# Antibody Fv design against a Nudix hydrolase domain-containing protein

Target, a Nudix hydrolase domain-containing protein from Actinomycetota: MSIRIRVCAFLSRDDEVLLVKHEKESREYWLLPGGGVEQGEDLHQAIIRELKEETSLDVKPRQLLFVGESISPEDRHVLHVCFKCDQIGGDLKVHKDERLKDALFFDKSELAKLTIYPNITSNLIEFLTDENKTKNAEYLGNLWH

Starting Fv: VH: EVQLVESGGGLVQPGGSLRLSCAASGFTVSSYGMSWVRQAPGKGLEWVSVIAIDGRTHYADSVKGRFTISRHNSKNTLYLQMNSLRAEDTAVYYCARFIDIDAVWGQGTTVTVSS VL: DIVMTQSPSFLSASVGDRVTITCRASQGIYNWLAWYQQKPGKAPKLLIYAASMLASGVPSRFSGSGSGTEFTLTISSLQPEDFATYYCQQLDNYFSATFGQGTKLEIK

In silico complex, binder last:
Amino acid sequence: MSIRIRVCAFLSRDDEVLLVKHEKESREYWLLPGGGVEQGEDLHQAIIRELKEETSLDVKPRQLLFVGESISPEDRHVLHVCFKCDQIGGDLKVHKDERLKDALFFDKSELAKLTIYPNITSNLIEFLTDENKTKNAEYLGNLWH
Amino acid sequence: EVQLVESGGGLVQPGGSLRLSCAASGFTVSSYGMSWVRQAPGKGLEWVSVIAIDGRTHYADSVKGRFTISRHNSKNTLYLQMNSLRAEDTAVYYCARFIDIDAVWGQGTTVTVSS
Amino acid sequence: DIVMTQSPSFLSASVGDRVTITCRASQGIYNWLAWYQQKPGKAPKLLIYAASMLASGVPSRFSGSGSGTEFTLTISSLQPEDFATYYCQQLDNYFSATFGQGTKLEIK
């Protein structure tokens, strides 16, 4: 099993953050939009591509927000790399497939009610509440739950 | 086919006013930051103004207080209102849409400020 | 505003030559830099985005490099159709997306 590198975007507007809904093995969960880094891309290029593909949005990656990992008992290992992003164009339109089912903006009270992968609900609420929390990137360790 | 088409250029006297239009097709103007860029005869490209998705506007110092960028969302059109025109405002005016991975330009419209 | 400075302002070269144009930013802009080609009477055409990524339909003889404050556009084997003026543009500050002063490339 290889370690996968997944980039993701923290894109906020009106005190809400964009999440996408995935469905796998009859389970539904929400996560930051993003995806696997492809050969020949840097992390910013991967974020721009994935946001366009999944949500139709044109985004500009800004500062690094966090690095974390999902290390599961089931031999799954994902390195998550998250950037703050600004929307520079497009209208939200989800490109549904077998896995991607929805894309919505959520406020902090709504976030507390969701199943979010990886375990970053508190970090998302902090980023929405206090802009200073977005200025120094942190390593969050293993976020599997 | 994303396309931008400028119009409204012409000859105007110093101190006069002119409004440029930029009709967009293939995308929604209000969904993007939109810009005006000008080029005086024989000179380089000069950024003039931008209107952001949220409606905030920014201007180059050379036009601040005299030019106003705006948009009409139902007409899918960008505007540049130019007041108190000066000879140095003589240029081809382009509307443009800049994102990190692409740029769309119109063909330009010519403004000549002369007595 | 971020000041973009190009060099040289004029360049004369022969078909087949390797040509290099540089662009310097007054502050770090990471890789948020675009290169344009402009022919007389025409709107600028995007060549390179994100400092090094080739725009769709642009010949592979064009390449871009650099990050931070120093950037380079290279034409590996100059063709007659490459006679034009070239501009860099920074997109780090999207609300003041300034241009270099331009480089006019003339074919000998």

The site on the target spans a helix (H44, Q45, I48, K52), strand residues D58 to R62 and Q87 to G89, and loop residues D42, G90 and D91. Binder residues are marked VH or VL and numbered sequentially along each chain, not by an antibody scheme. Each step alters the template, meaning the best design so far. All structures and effects on binding are computed, with no experimental test.

Step 1. The Fv bearing VL L91Y is predicted to bind far worse than the template. In CDR-L3, L91 hydrogen-bonds through the backbone to target K60, whereas the variant cannot be placed reliably on the target. A backbone bond does not require leucine, so that contact alone does not explain the loss. The template stays.

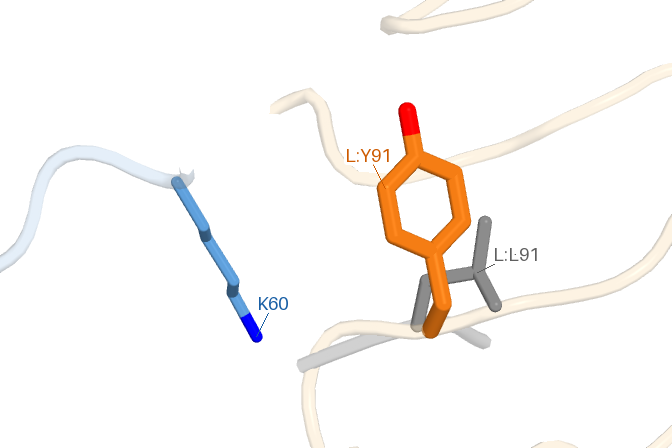
VL L91Y beside target K60, with the old side chain gray, the new one orange and the target blue. In every panel, a dashed line is a polar contact in that particular model; the description keeps to bonds found in a majority of the models.

Step 2. For VH S31A/Y32Q/D100L, the prediction is weaker binding. In the template's CDR-H1, S31 hydrogen-bonds to target G90 and D91, while Y32 bonds to target D58 and lies against G89 and G90. D100 in CDR-H3 forms a salt bridge with target K60. The replacements remove hydroxyls, a ring and a charge together, and no dependable binding geometry emerges to separate their effects. None is kept.

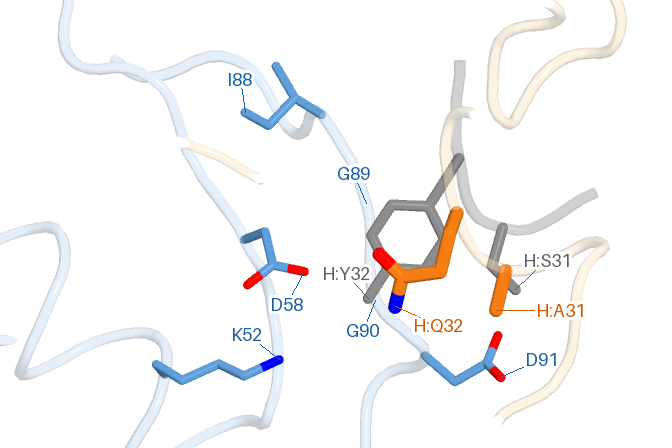
VH S31A/Y32Q near target D58, G89, G90 and D91.

Step 3. Modeled here is VL M53F, which appears to enhance binding. The CDR-L2 methionine rests on target Q45, and phenylalanine keeps that contact while also reaching target D42. A flat, rigid ring probably covers the start of the helix better than a flexible chain. This design becomes the template.

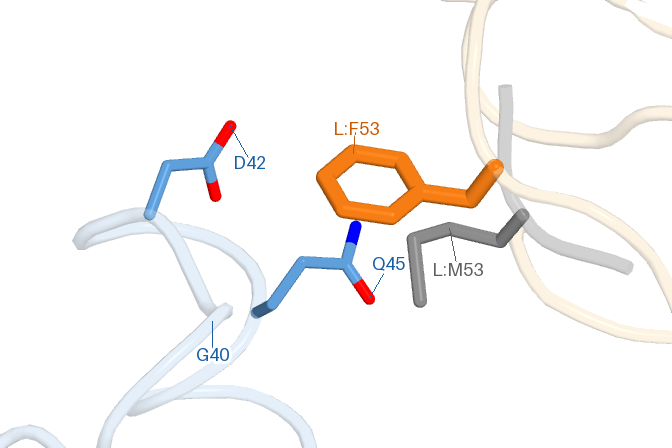
VL M53F with target G40, D42 and Q45.

Step 4. With VH I99F, the Fv is expected to bind far less well than the template. I99 in CDR-H3 sits against target I88, and with phenylalanine the model finds no convincing placement. The larger ring may not fit against the strands here. Isoleucine stays.

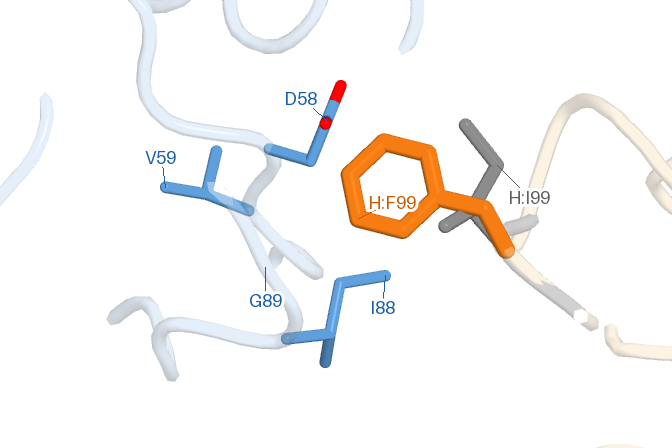
VH I99F, overlaid on the template's pose, with target D58, V59, I88 and G89.

Step 5. For VH D100P, predicted binding is greatly improved. Proline gives up the aspartate's salt bridge to target K60 but still lies against that lysine, and it adds contact with target I88. Meanwhile VL D92 moves its salt bridge from target R62 to K60 and gains a backbone hydrogen bond there. Proline plausibly supplies nonpolar surface and stiffens CDR-H3 while VL takes over the charge pairing. The replacement is carried forward.

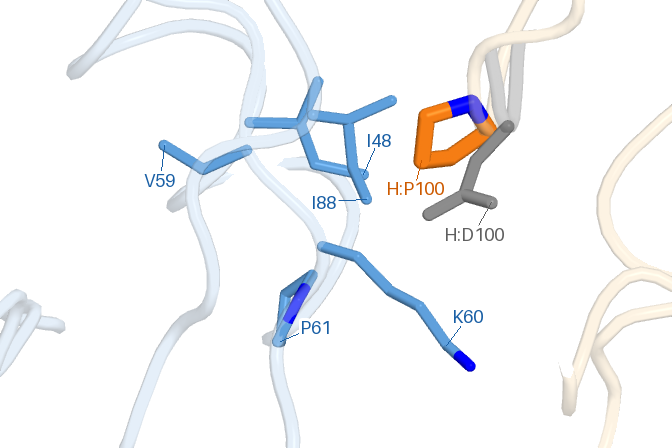
VH D100P among target I48, K60, P61 and I88.

Step 6. This model combines VH I101P with VL F53W/L91T and appears to impair binding severely. VH I101 touches target I48, but proline holds no stable contact. VL W53 retains the packing and adds a hydrogen bond to target D42, and VL T91 preserves the backbone bond to target K60. Elsewhere, VH P100 loses target K60 and I88, and VH Y32 loses its packing against target D58. A second consecutive proline may distort CDR-H3, though its effect is not isolated. The set is dropped.

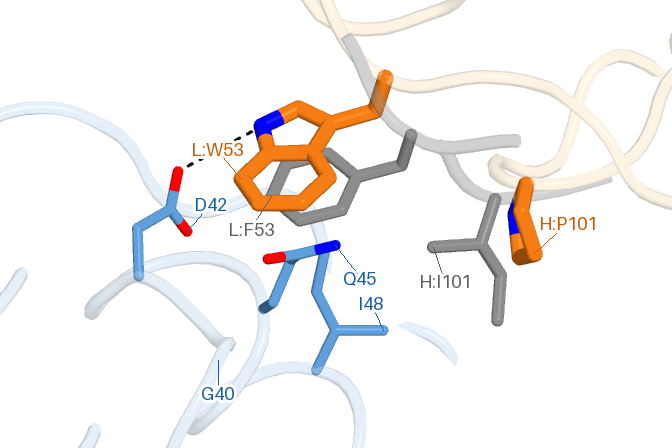
VH I101P and VL F53W with target D42, Q45 and I48.

Step 7. The Fv carrying VL Y30S/F53Y/D92R is computed to bind much more weakly than the template. Serine in CDR-L1 loses the ring's contact with target H44. VL Y53 hydrogen-bonds to target D42 and still covers Q45. VL R92 keeps the backbone bond to target K60, but the salt bridge disappears and a positive charge now sits near the lysine. Lost packing and charge reversal could both contribute. The template is unchanged.

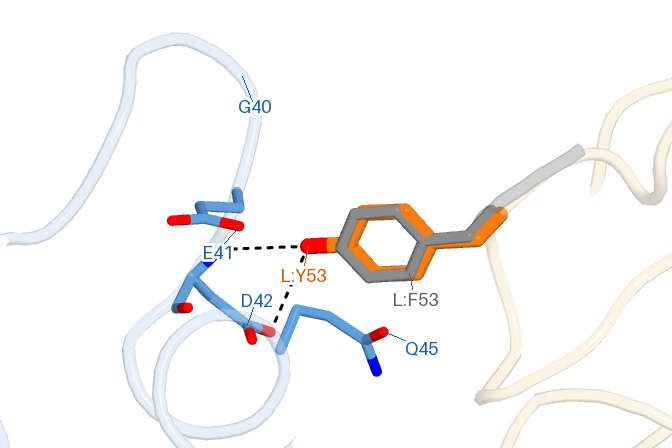
VL F53Y beside target G40, E41, D42 and Q45.

Step 8. For VH I101F, the prediction is sharply weakened binding. Phenylalanine keeps the isoleucine's contact with target I48 and adds Q45, and VH P100 now reaches target I48 too. These added contacts do not explain the result. Isoleucine is retained.

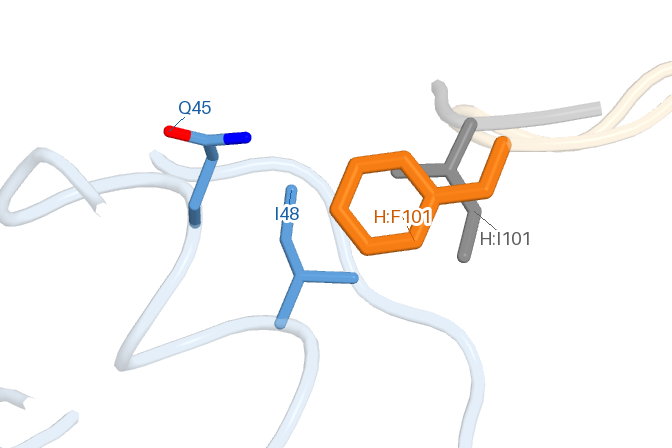
VH I101F with target Q45 and I48.

Step 9. Modeled next is VL Y94E, which appears to leave binding about the same. The CDR-L3 tyrosine lies against target K60 and I88, whereas glutamate forms salt bridges with target K60 and R62. However, VL D92 loses its own bridge to that lysine, and VH I99 loses contact with target D58. Gains and losses seem to cancel, and the replacement is not adopted.

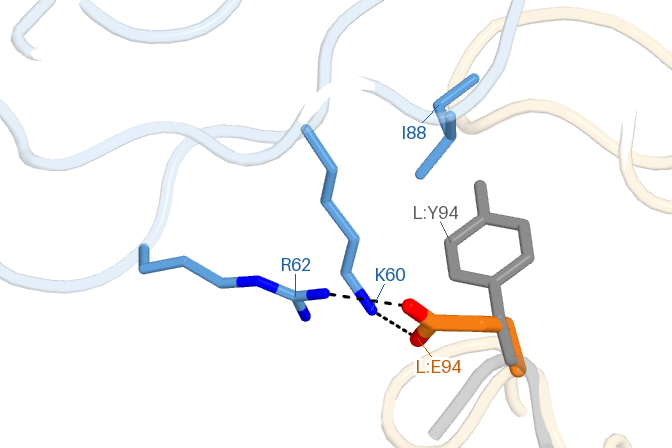
VL Y94E near target K60, R62 and I88.

Step 10. Bearing VH Y32P/I53L and VL F53L, the Fv is predicted to bind far worse. In the template, VH Y32 engages target D58, G89 and G90, VH I53 in CDR-H2 meets target Q87, and VL F53 covers target D42 and Q45. The variant's placement is too uncertain to assign contacts. Proline removes the tyrosine's ring and hydroxyl and may bend CDR-H1, but either leucine could also matter. All are discarded.

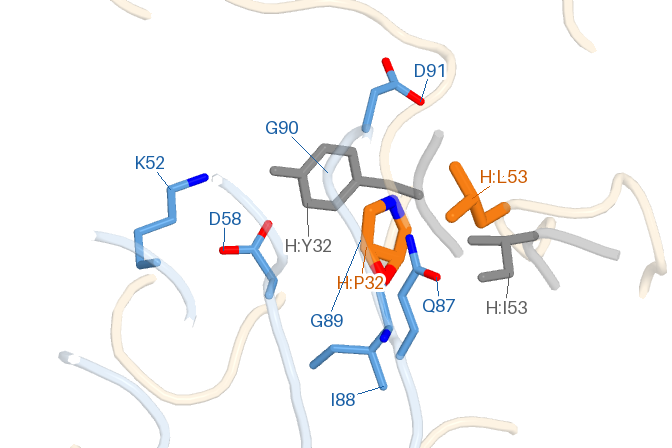
VH Y32P/I53L with target D58 and Q87 to D91.

Step 11. For VL N31T, computed binding is essentially unchanged. The CDR-L1 asparagine only grazes target D42 and H44, and threonine makes no lasting contact, so there is probably little to lose. The template keeps asparagine.

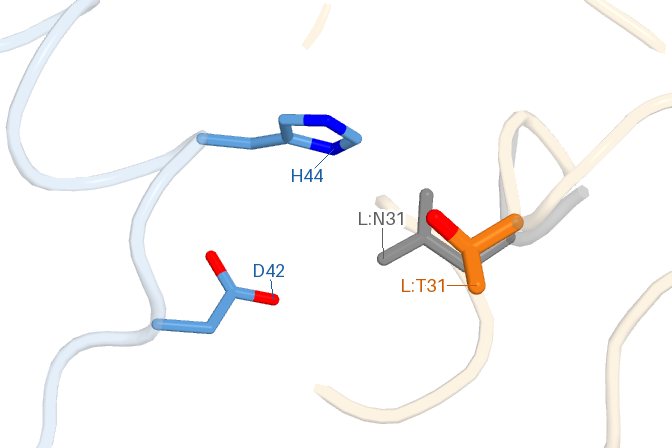
VL N31T near target D42 and H44.

Step 12. The model of VL F53N suggests impaired binding. Asparagine offers a hydrogen bond to target Q45 in place of the ring's packing against D42 and Q45. Together with step 3, this suggests that covering the patch is worth more than a polar bond for which water competes. Phenylalanine remains.

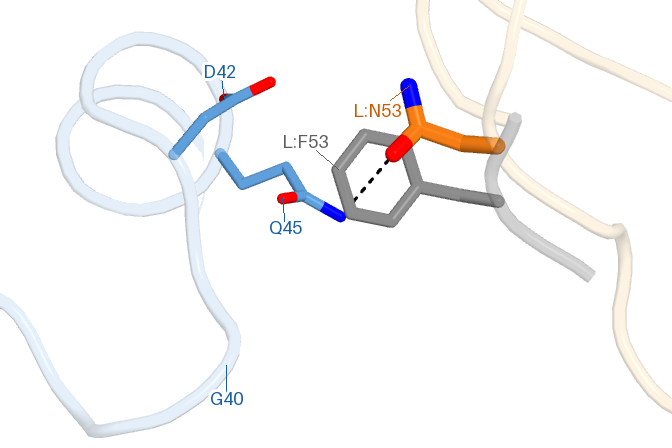
VL F53N with target G40, D42 and Q45.

Step 13. The Fv with VH G33L and VL W32F/Y94F is expected to bind better than the template. In CDR-H1, G33 only brushes target I88, while L33 makes a backbone-to-backbone hydrogen bond with it. The VL rings keep their target partners: H44, K60 and P61 for F32, and K60 and I88 for F94. Elsewhere, VH I53 gains target I88, VH P100 shifts from target I88 to I48, and VL N31 hydrogen-bonds to target D42, while VH S31 and Y32 lose some packing. The new backbone pairing may help, but this step cannot apportion credit. All three replacements enter the template.

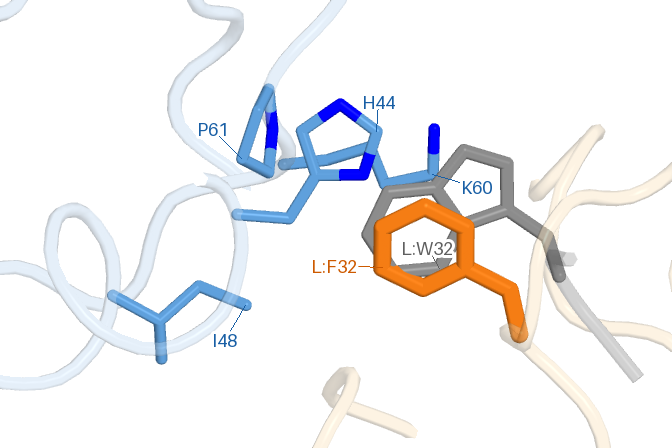
VL W32F among target H44, I48, K60 and P61.

Step 14. For VH Y32L/I99E with VL F53M, predicted binding is much weaker, and no trustworthy complex emerges. Leucine cannot reproduce the hydrogen bond from VH Y32 to target D58, and methionine removes the VL ring from target Q45. Glutamate puts a negative charge where VH I99 meets target D58 and I88, so repulsion is a possible contributor. The template stands.

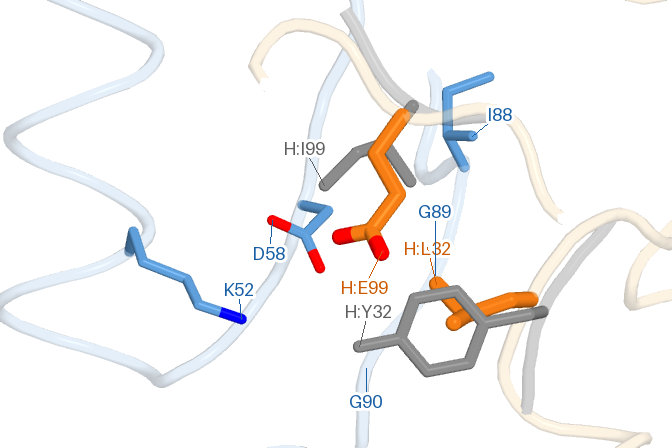
VH Y32L/I99E, overlaid on the template's pose, with target K52, D58 and I88 to G90.

Step 15. Modeled here is the reversion VL F32W, which appears to have little effect on binding. Either ring contacts target H44, K60 and P61. With tryptophan, VH S31 and Y32 regain their packing, VH I101 replaces P100 against target I48, and VL N31 loses its bond to target D42. The gain in step 13 therefore probably comes from VH G33L, VL Y94F or both. The template keeps phenylalanine.

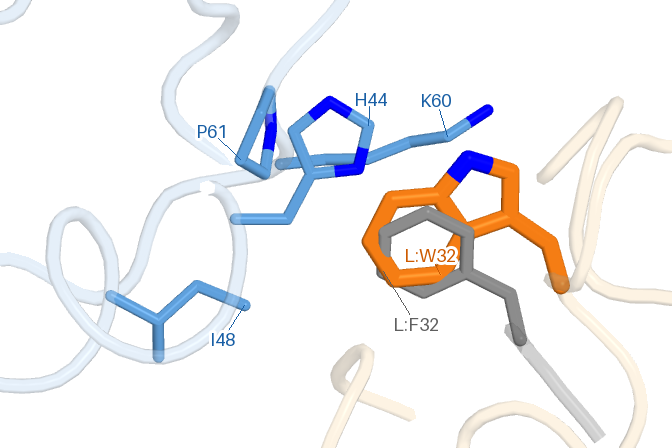
VL F32W among target H44, I48, K60 and P61.

Step 16. The Fv bearing VH I99K/P100M and VL L91W is predicted to bind far worse than the template. VH K99 forms a salt bridge with target D58, but lacks the isoleucine's contact with target I88 and approaches the like-charged K52. VH M100 still touches target I48 and K60, without proline's rigidity. VL W91, like the leucine, only skims target K60, and VL F32 loses target P61. Repulsion, a looser loop and added bulk are all possible causes. None of the replacements is kept.

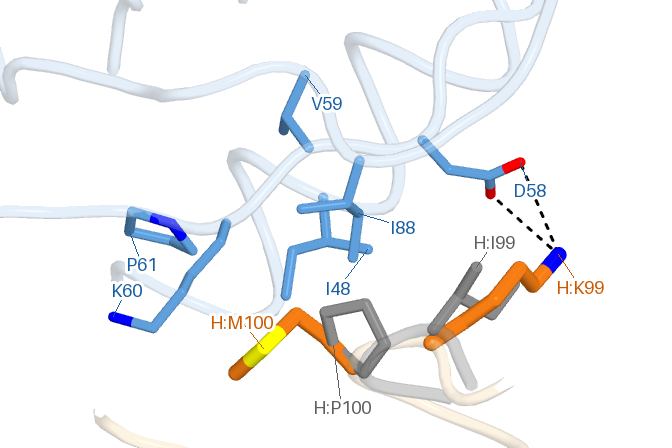
VH I99K/P100M with target I48, D58, K60 and I88.

The best design is that of step 13, which carries VH G33L/D100P and VL W32F/M53F/Y94F. It is predicted to bind far better than the starting Fv, with a confidently modeled interface.

Final Fv: VH: EVQLVESGGGLVQPGGSLRLSCAASGFTVSSYLMSWVRQAPGKGLEWVSVIAIDGRTHYADSVKGRFTISRHNSKNTLYLQMNSLRAEDTAVYYCARFIPIDAVWGQGTTVTVSS VL: DIVMTQSPSFLSASVGDRVTITCRASQGIYNFLAWYQQKPGKAPKLLIYAASFLASGVPSRFSGSGSGTEFTLTISSLQPEDFATYYCQQLDNFFSATFGQGTKLEIK

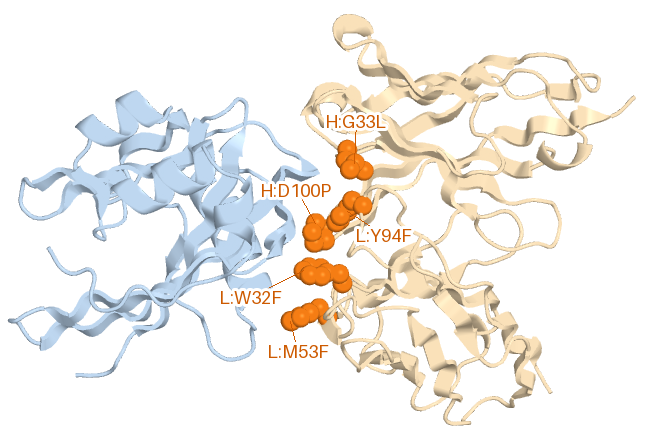
The final complex, with the target pale blue, the binder pale orange and side chains that differ from the start as orange spheres.

Along the target's strands, the predictions favor backbone pairing from VH S31 and L33 to target G90 and I88, a tyrosine at VH 32 bonding to target D58, and isoleucines at VH 53 and 99 against target I88. Around target K60, they favor proline at VH 100, an acid at VL 92 and rings at VL 32 and 94. Phenylalanine and tryptophan serve about equally at VL 32, as do tyrosine and glutamate at VL 94. On the helix, the favored design sets VL Y30 against target H44 and a phenylalanine at VL 53 against target Q45.

The predictions argue against phenylalanine at VH 99 or 101, tyrosine at VL 91 and a small polar residue at VL 53. Replacing VH Y32, charging VH 99 and reversing the charge at VL 92 also look unfavorable, though only on the evidence of combined replacements. At this site, extra contacts or salt bridges do not by themselves mean stronger predicted binding.